# Shaping a minibinder for African swine fever virus polymerase X

The surface covered by the binder combined a helical stretch, where small hydrophobic patches lay among lysines and arginines, with a neighbouring group of strands. It belonged to repair DNA polymerase X of African swine fever virus.

Target sequence: MLTLIQGKKIVNDLRSRLAFEYNGQLIKILSKNIIAVGSLRREEKMLNDVDLLIIVPEKKLLKHVLPNIRIKDFSFSVKVCGERKCVLFIEWKKNTYQLDLFTALAEEKPYAVLHFTGPVSYLIRIRAALKKKNYKLNQYGLFKNQTLVPLKITTEKELIKELGFTYRIPKKRL

Starting minibinder, 76 residues: VNLRNEDEIFDVMVDLYIEIEKGKVRTPEFYRKVREWLRVAELLIQAQRSSASLRELERLFDELMRTFRQIERLQQ

This is the structural model for those sequences.
């Protein structure tokens, strides 16, 4: 359990320190590809953990980023790790906190940001409205008849508006 | 349907939410159970994402299944 202020400070400290090993080289994860999601992005006053979405620029890197994650000058242990989710315990200012890492490809980014920001109740309303129109929305994209529907959007805000919904800031999503 | 899988839990949540929006086709007890199920489903998704203990995951899954069977009986 941590406060919103503590969560923001942890993320700020992490932004320059995330990297992964690939072919014997340490590759930095750029700050622009690290997005706070979950209850932190919704600005809840108390957090159970810190949730980060990492944008992976190339599909070939997807299986390497989280399994080979490195955090410069942090003590941490891995609880569970796969290519799309990794749960860590990190040491920060002599306390242990849970850090949840998720990945998405660049083309998935607006869909993944929406999905991992939640809350679940907000996602269900959007997905239900779309299902009544024979669309399926998930963290990977928008689908009709199991076929990806290409949208000319780059941001979560553009996605929400293109889907026909009023944009609400994460703090006000219900 | 595998209600241990997050994507499939979401699919059922969406279908049940659509039932709530219909509002007048079912009994008040049905809608109370659907809302209860949706709360448990959200808790299970959060527990899965945070890799909660096996005991907690099984407890939530058992509650989800029990509540789901109650919903099915109320649909008959």
């Amino acid at each position: 359990m941590l406060t919103l202020i503590q969560g923001k400070k942890i993320v700020n400290d992490l932004r320059s320190r995330l990297a992964f090993e690939y072919n014997g080289q340490l590759i930095k994860i750029l700050s622009k590809n690290i997005i706070a999601v979950g209850s932190l992005r919704r600005e809840e006053k108390m957090l159970n953990d810190v949730d980060l979405l990492i944008i992976v620029p190339e599909k070939k890197l997807l299986k390497h980023v989280l399994p080979n994650i490195r955090i410069k000058d942090f003590s941490f242990s891995v609880k569970v790790c796969g290519e799309r989710k990794c749960v860590l315990f990190i040491e920060w200012k002599k306390n242990t906190y849970q850090l949840d890492l998720f990945t998405a490809l660049a083309e998935e980014k607006p869909y993944a940001v929406l999905h991992f920001t939640g809350p679940v109740s907000y996602l269900i309303r959007i997905r239900a409205a779309l299902k009544k129109k024979n669309y399926k929305l998930n963290q990977y994209g928008l689908f009709k008849n199991q076929t990806l529907v290409p949208l000319k959007i780059t941001t979560e805000k553009e996605l929400i508006k293109e889907l026909g919904f009023t944009y609400r800031i994460p703090k006000k999503r219900l | 349907v595998n209600l241990r899988n997050e994507d499939e839990i979401f699919d059922v949540m969406v279908d049940l939410y659509i039932e709530i929006e219909k509002g007048k086709v079912r009994t008040p007890e049905f809608y109370r159970k659907v809302r209860e199920w949706l709360r448990v489903a959200e808790l299970l998704i959060q527990a899965q994402r945070s890799s909660a203990s096996l005991r907690e995951l099984e407890r939530l899954f058992d509650e989800l299944m029990r509540t789901f069977r109650q919903i099915e009986r109320l649909q008959q």

All structures and effects on binding described here came from computation, not from experiment. Each step made one or more substitutions in the reference, meaning the best design up to that point, and was judged against it.

## 1. F10E and M13I

Both positions lay in the binder's first helix. F10 rested against target H115, V120, L123, I124 and R127, and M13 against V120 and I124. Predicted binding improved, and the pair entered the reference.

E10 formed a salt bridge with target R127, while I13 kept only I124. In the binder's second helix, L38 gained target S121, and E42 reached target P119 and the backbone of V120. Trimming the first helix may have let the second settle closer, although neither substitution was tested alone.

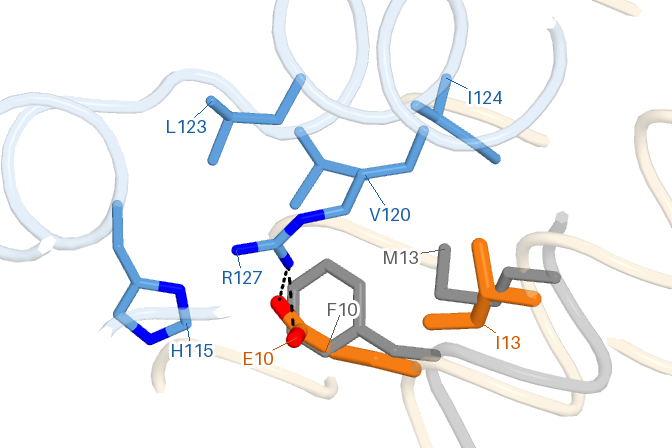
F10E and M13I beside target H115, V120, L123, I124 and R127, with old side chains gray, new ones orange and target residues blue. Throughout, dashed lines are the polar contacts of just the one model drawn; only those that persist from model to model count as bonds in the text.

## 2. E6V

E6, early in the first helix, was hydrogen-bonded to target H115. The valine variant scored slightly below the reference and was set aside.

V6 only grazed target Q139. A valine side chain cannot hydrogen-bond, which might explain a small cost, though binder R49 also shifted its contacts with H115.

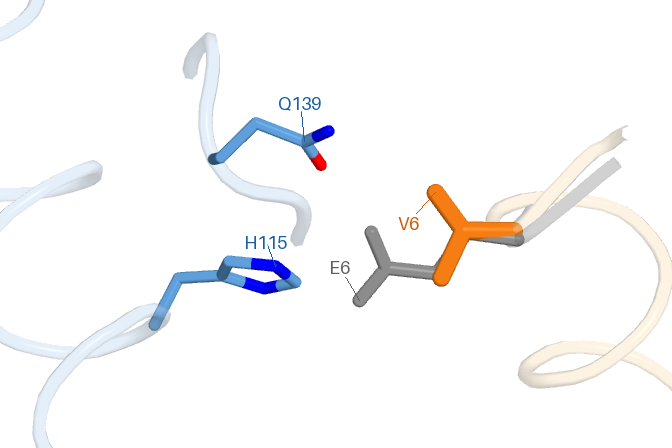
E6V with target H115 and Q139.

## 3. E10L

Leucine replaced the glutamate that paired with target R127. This design was expected to be a slightly stronger binder and became the reference.

L10 made only glancing contact with target H115, V120 and R127, while binder D7 took up a salt bridge to R127. The arginine thus kept an acidic partner, which probably made E10 dispensable.

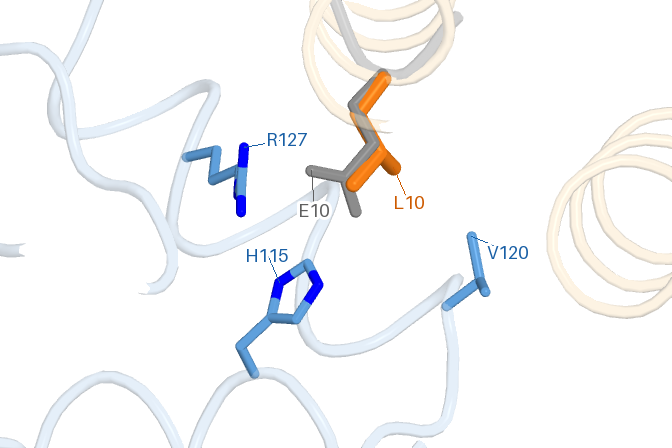
E10L with target H115, V120 and R127.

## 4. E6D and D7N

Binder E6 hydrogen-bonded to target H115, and D7 formed salt bridges with target R127 and K136. Predicted binding was essentially unchanged, so the reference stood.

D6 preserved the bond to H115, and N7 hydrogen-bonded to target R127 and Q139. Binder V14, W37 and L38 also met target I124. These contacts may have offset the lost charge pairs.

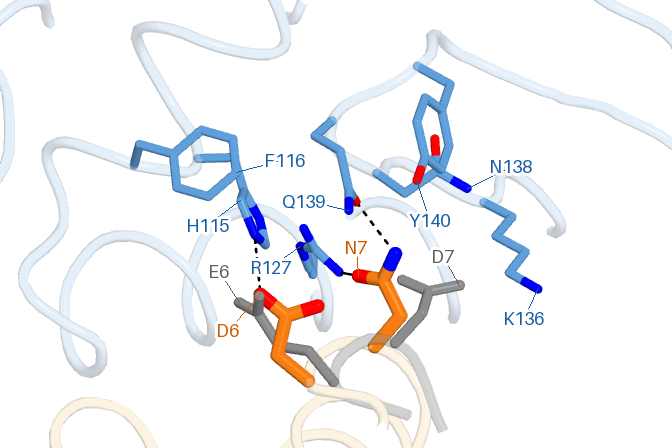
E6D and D7N amid target residues including H115, R127, K136 and Q139.

## 5. V14T, L38F and R39E

V14, in the first helix, lay against target R127 and A128. In the second helix, L38 touched target S121, and R39 had no consistent partner. The combination scored slightly above the reference, and all three substitutions were carried forward.

T14 kept the valine's contacts, F38 reached target I124 as well as S121, and E39 remained unpaired. Binder L10 settled against target R127, and D11 gained a salt bridge to it. The larger ring may have covered I124 better, and a more negative binder may have suited this basic surface, but the contributions could not be separated.

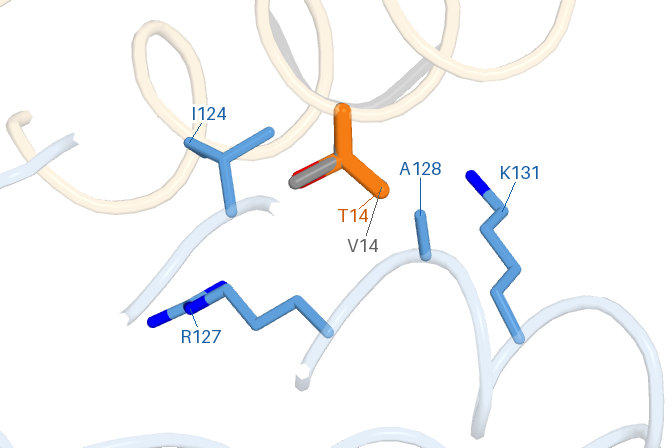
V14T with target I124, R127, A128 and K131.

## 6. L10F, I13M and S51G

L10 touched target R127, I13 touched I124, and S51, in the loop after the second helix, touched V80. With the starting residues restored at 10 and 13 and glycine in the loop, predicted binding was reduced. None of the substitutions was kept.

F10 and M13 recovered their original contacts, and G51 made a backbone hydrogen bond with target K79. However, binder F38 lost target S121 and I124, and D11 lost R127. A plausible reading is that the first helix gained contact at the second's expense.

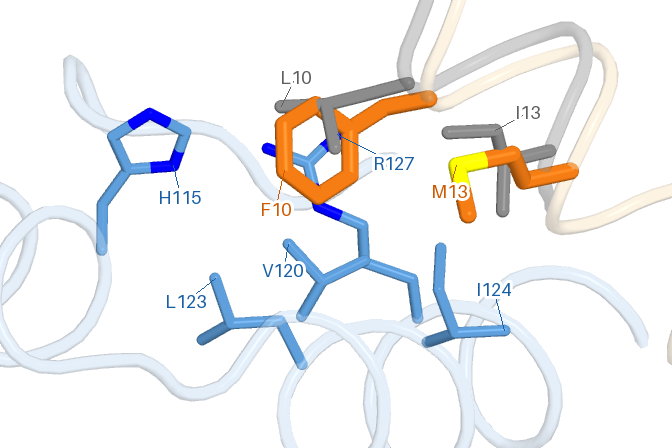
L10F and I13M with target H115, V120, L123, I124 and R127.

## 7. E6S and I13A

This step shortened E6, the partner of target H115, and I13, which leaned on target I124. The variant scored about level with the reference and was not adopted.

S6 merely brushed target H115 and Q139, whereas A13 still reached I124, now joined by binder W37. Position 13 apparently needed little bulk, and the hydrogen bond from position 6 seemed a modest contribution at most.

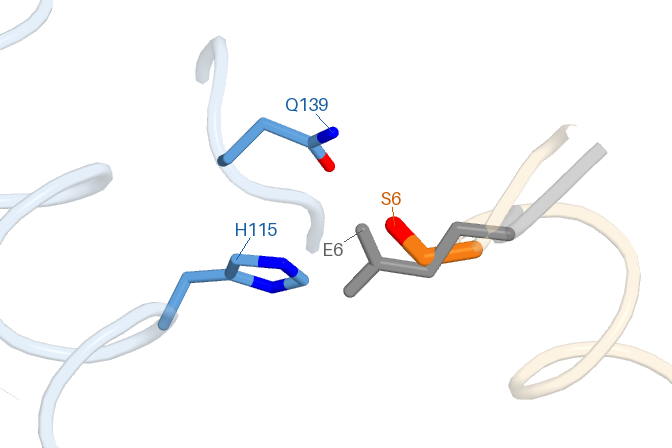
E6S with target H115 and Q139.

## 8. L10T and S51W

Binder L10 lay against target R127, and S51 against target V80. By the model, the new design was about as likely to bind as the reference, which was retained.

T10 still touched R127. W51 kept V80 and added a backbone hydrogen bond with target K79, while binder D11 lost its bridge to R127. The loop seemed to have room for a large ring without clearly profiting from it.

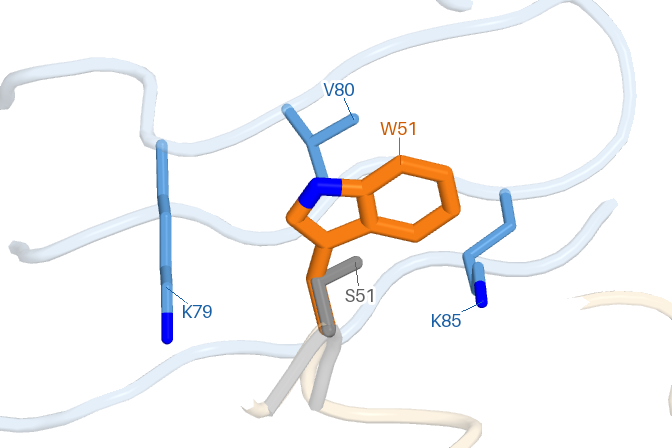
S51W with target K79, V80 and K85.

## 9. L10D

Aspartate took the place of the leucine beside target R127. There was no appreciable change in predicted binding, and leucine stayed.

D10 formed a salt bridge with R127, but binder D7 and D11 both lost theirs to that residue. The acids probably competed for the same arginine, so adding another merely exchanged partners.

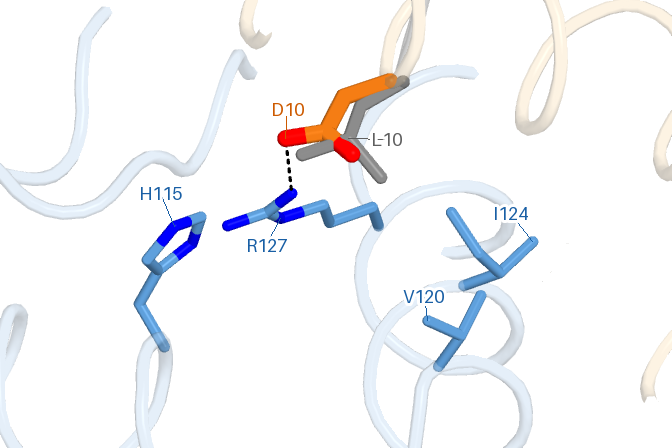
L10D with target H115, V120, I124 and R127.

## 10. I13Y

I13, in contact with target I124, was replaced by tyrosine. The result was expected to be a weaker binder and was dropped.

Y13 spread across target V120 and I124, and binder F38 again lost S121 and I124, while D11 lost R127. This single substitution reproduced the losses of step 6, suggesting that a long or bulky residue at 13 crowded the second helix away from the target.

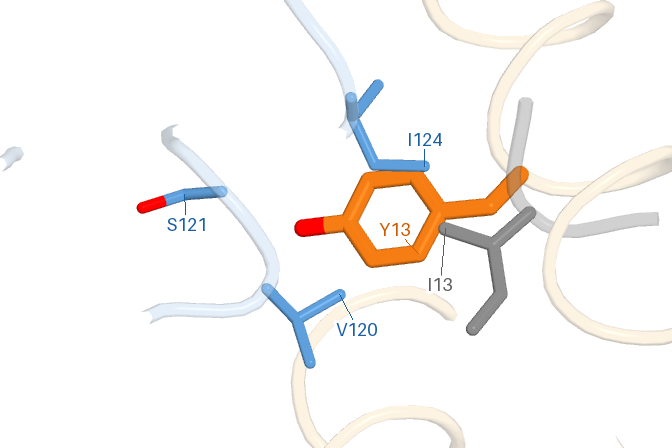
I13Y with target V120, S121 and I124.

## 11. L10Y and I18E

L10 touched target R127, while I18, farther along the first helix, sat among target A128, K131 and K132. Predicted binding held roughly steady, leaving the reference in place.

Y10 covered target H115, V120, L123, I124 and R127, just as phenylalanine had, yet binder F38 kept its contacts. E18 formed a salt bridge with target K131. An aromatic ring at 10 therefore appeared tolerable, pointing to M13 as the likelier problem in step 6.

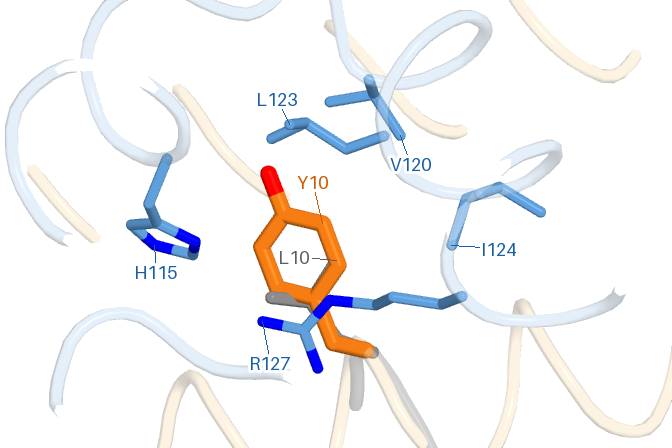
L10Y with target H115, V120, L123, I124 and R127.

## 12. L10F, I13M and Y17F

In the reference, L10 met target R127, I13 met I124, and Y17 lay across I124, R125 and A128. The variant scored far below the reference and was discarded.

F10 and M13 made the same contacts as in step 6, and binder F38 once more lost its own. F17 kept the tyrosine's neighbours, so the contacts did not explain the larger drop. The missing hydroxyl may have mattered, since Y17 hydrogen-bonded to target R125 in steps 9 and 11. However, Y17F was not isolated, because step 6 also differed at position 51.

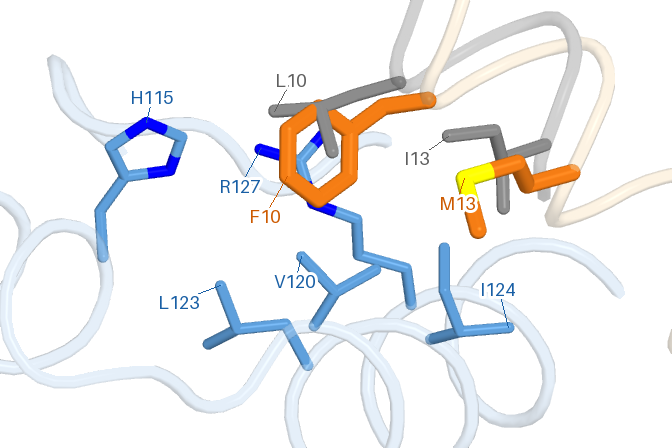
L10F and I13M against target H115, V120, L123, I124 and R127.

## 13. T14W and R49W

T14 sat against target R127 and A128. R49, near the end of the second helix, contacted target F102 and F116, hydrogen-bonded to H115 and made a backbone hydrogen bond with K85. By the model, the double tryptophan variant was far less likely to bind, and it was rejected.

The binder could no longer be placed reliably, so no new contacts could be assigned. Tryptophan may have been too large at 14, or unable to replace arginine's reach and polar bonding at 49, or both.

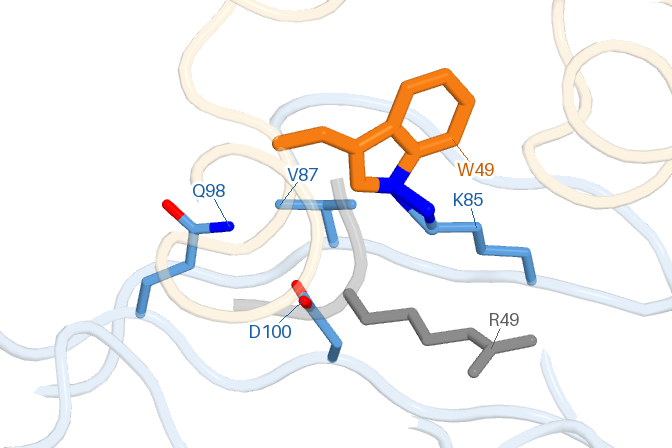
R49W near target K85, V87, Q98 and D100, with the old binder superimposed on the new pose.

## 14. I18E

This substitution from step 11 was now made alone, removing the isoleucine that touched target A128, K131 and K132. It scored on a par with the reference and was not retained.

E18 lay along K131 and formed a salt bridge with it, but gave up A128 and K132. The new charge pair seemingly balanced the lost nonpolar contact.

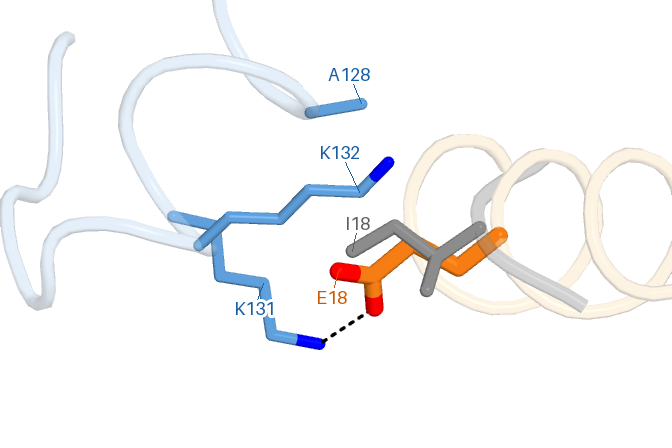
I18E with target A128, K131 and K132.

## 15. S50R

S50, at the end of the second helix, made a backbone hydrogen bond with target K79 and also hydrogen-bonded to Q98. Arginine left predicted binding about the same, and serine was kept.

R50 preserved the backbone bond and rested against Q98 instead of hydrogen-bonding to it. The tolerance may reflect how little a backbone interaction depends on the side chain.

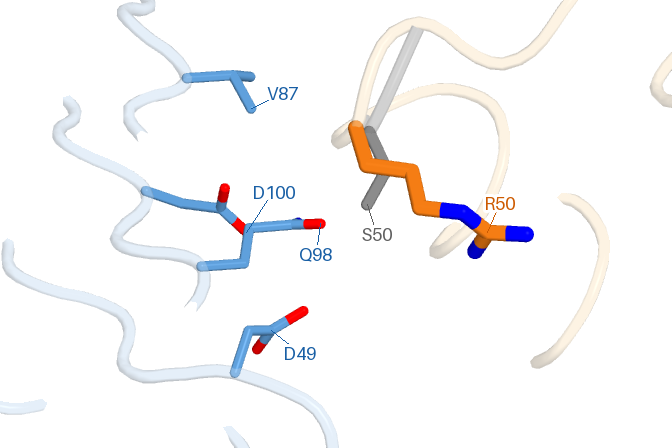
S50R with target D49, V87, Q98 and D100.

## The final design and what the predictions favored

The best design was the reference established in step 5. It carried F10L, M13I, V14T, L38F and R39E relative to the start, was expected to be a far stronger binder, and had a confidently predicted interface.

Final sequence: VNLRNEDEILDVITDLYIEIEKGKVRTPEFYRKVREWFEVAELLIQAQRSSASLRELERLFDELMRTFRQIERLQQ

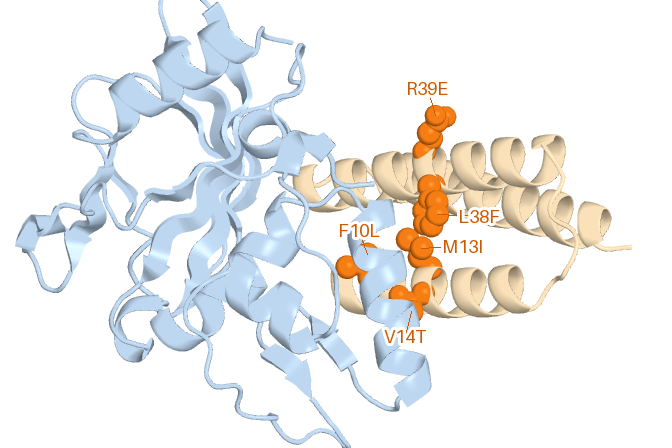
The whole final complex, with the target pale blue, the binder pale orange and side chains that differ from the start as orange spheres.

The predictions favored a binder whose first two helices shared the target patch from V120 to A128. Binder I13, Y17 and F38 gathered around target I124, T14 and I18 covered A128, and E42 and I45 covered V120. Acids lined this patch, with binder D7 and D11 pairing with target R127 and K136, D15 with K131, and E21 with K132. Binder E6 and R49 hydrogen-bonded to target H115, R49 also lay against F102 and F116, and residues 48 to 50 made backbone hydrogen bonds with the target's strands. Several of these positions were never varied, so their roles rested on the modelled structure alone.

The preferred side chains were compact at 13, with isoleucine or alanine fitting, and phenylalanine at 38 alongside threonine at 14 and glutamate at 39. An acid at 6 was mildly preferred to valine. Position 10 accepted varied chemistry, and 18, 50 and 51 also tolerated change. The predictions argued against tyrosine, and probably methionine, at 13, and gave no reward for another acid near target R127. They also supported keeping Y17, R49 and a small residue at 14, although those warnings came from combined substitutions. Above all, they disfavored enlarging one residue's contact when that cost the neighbouring helix its place on the target.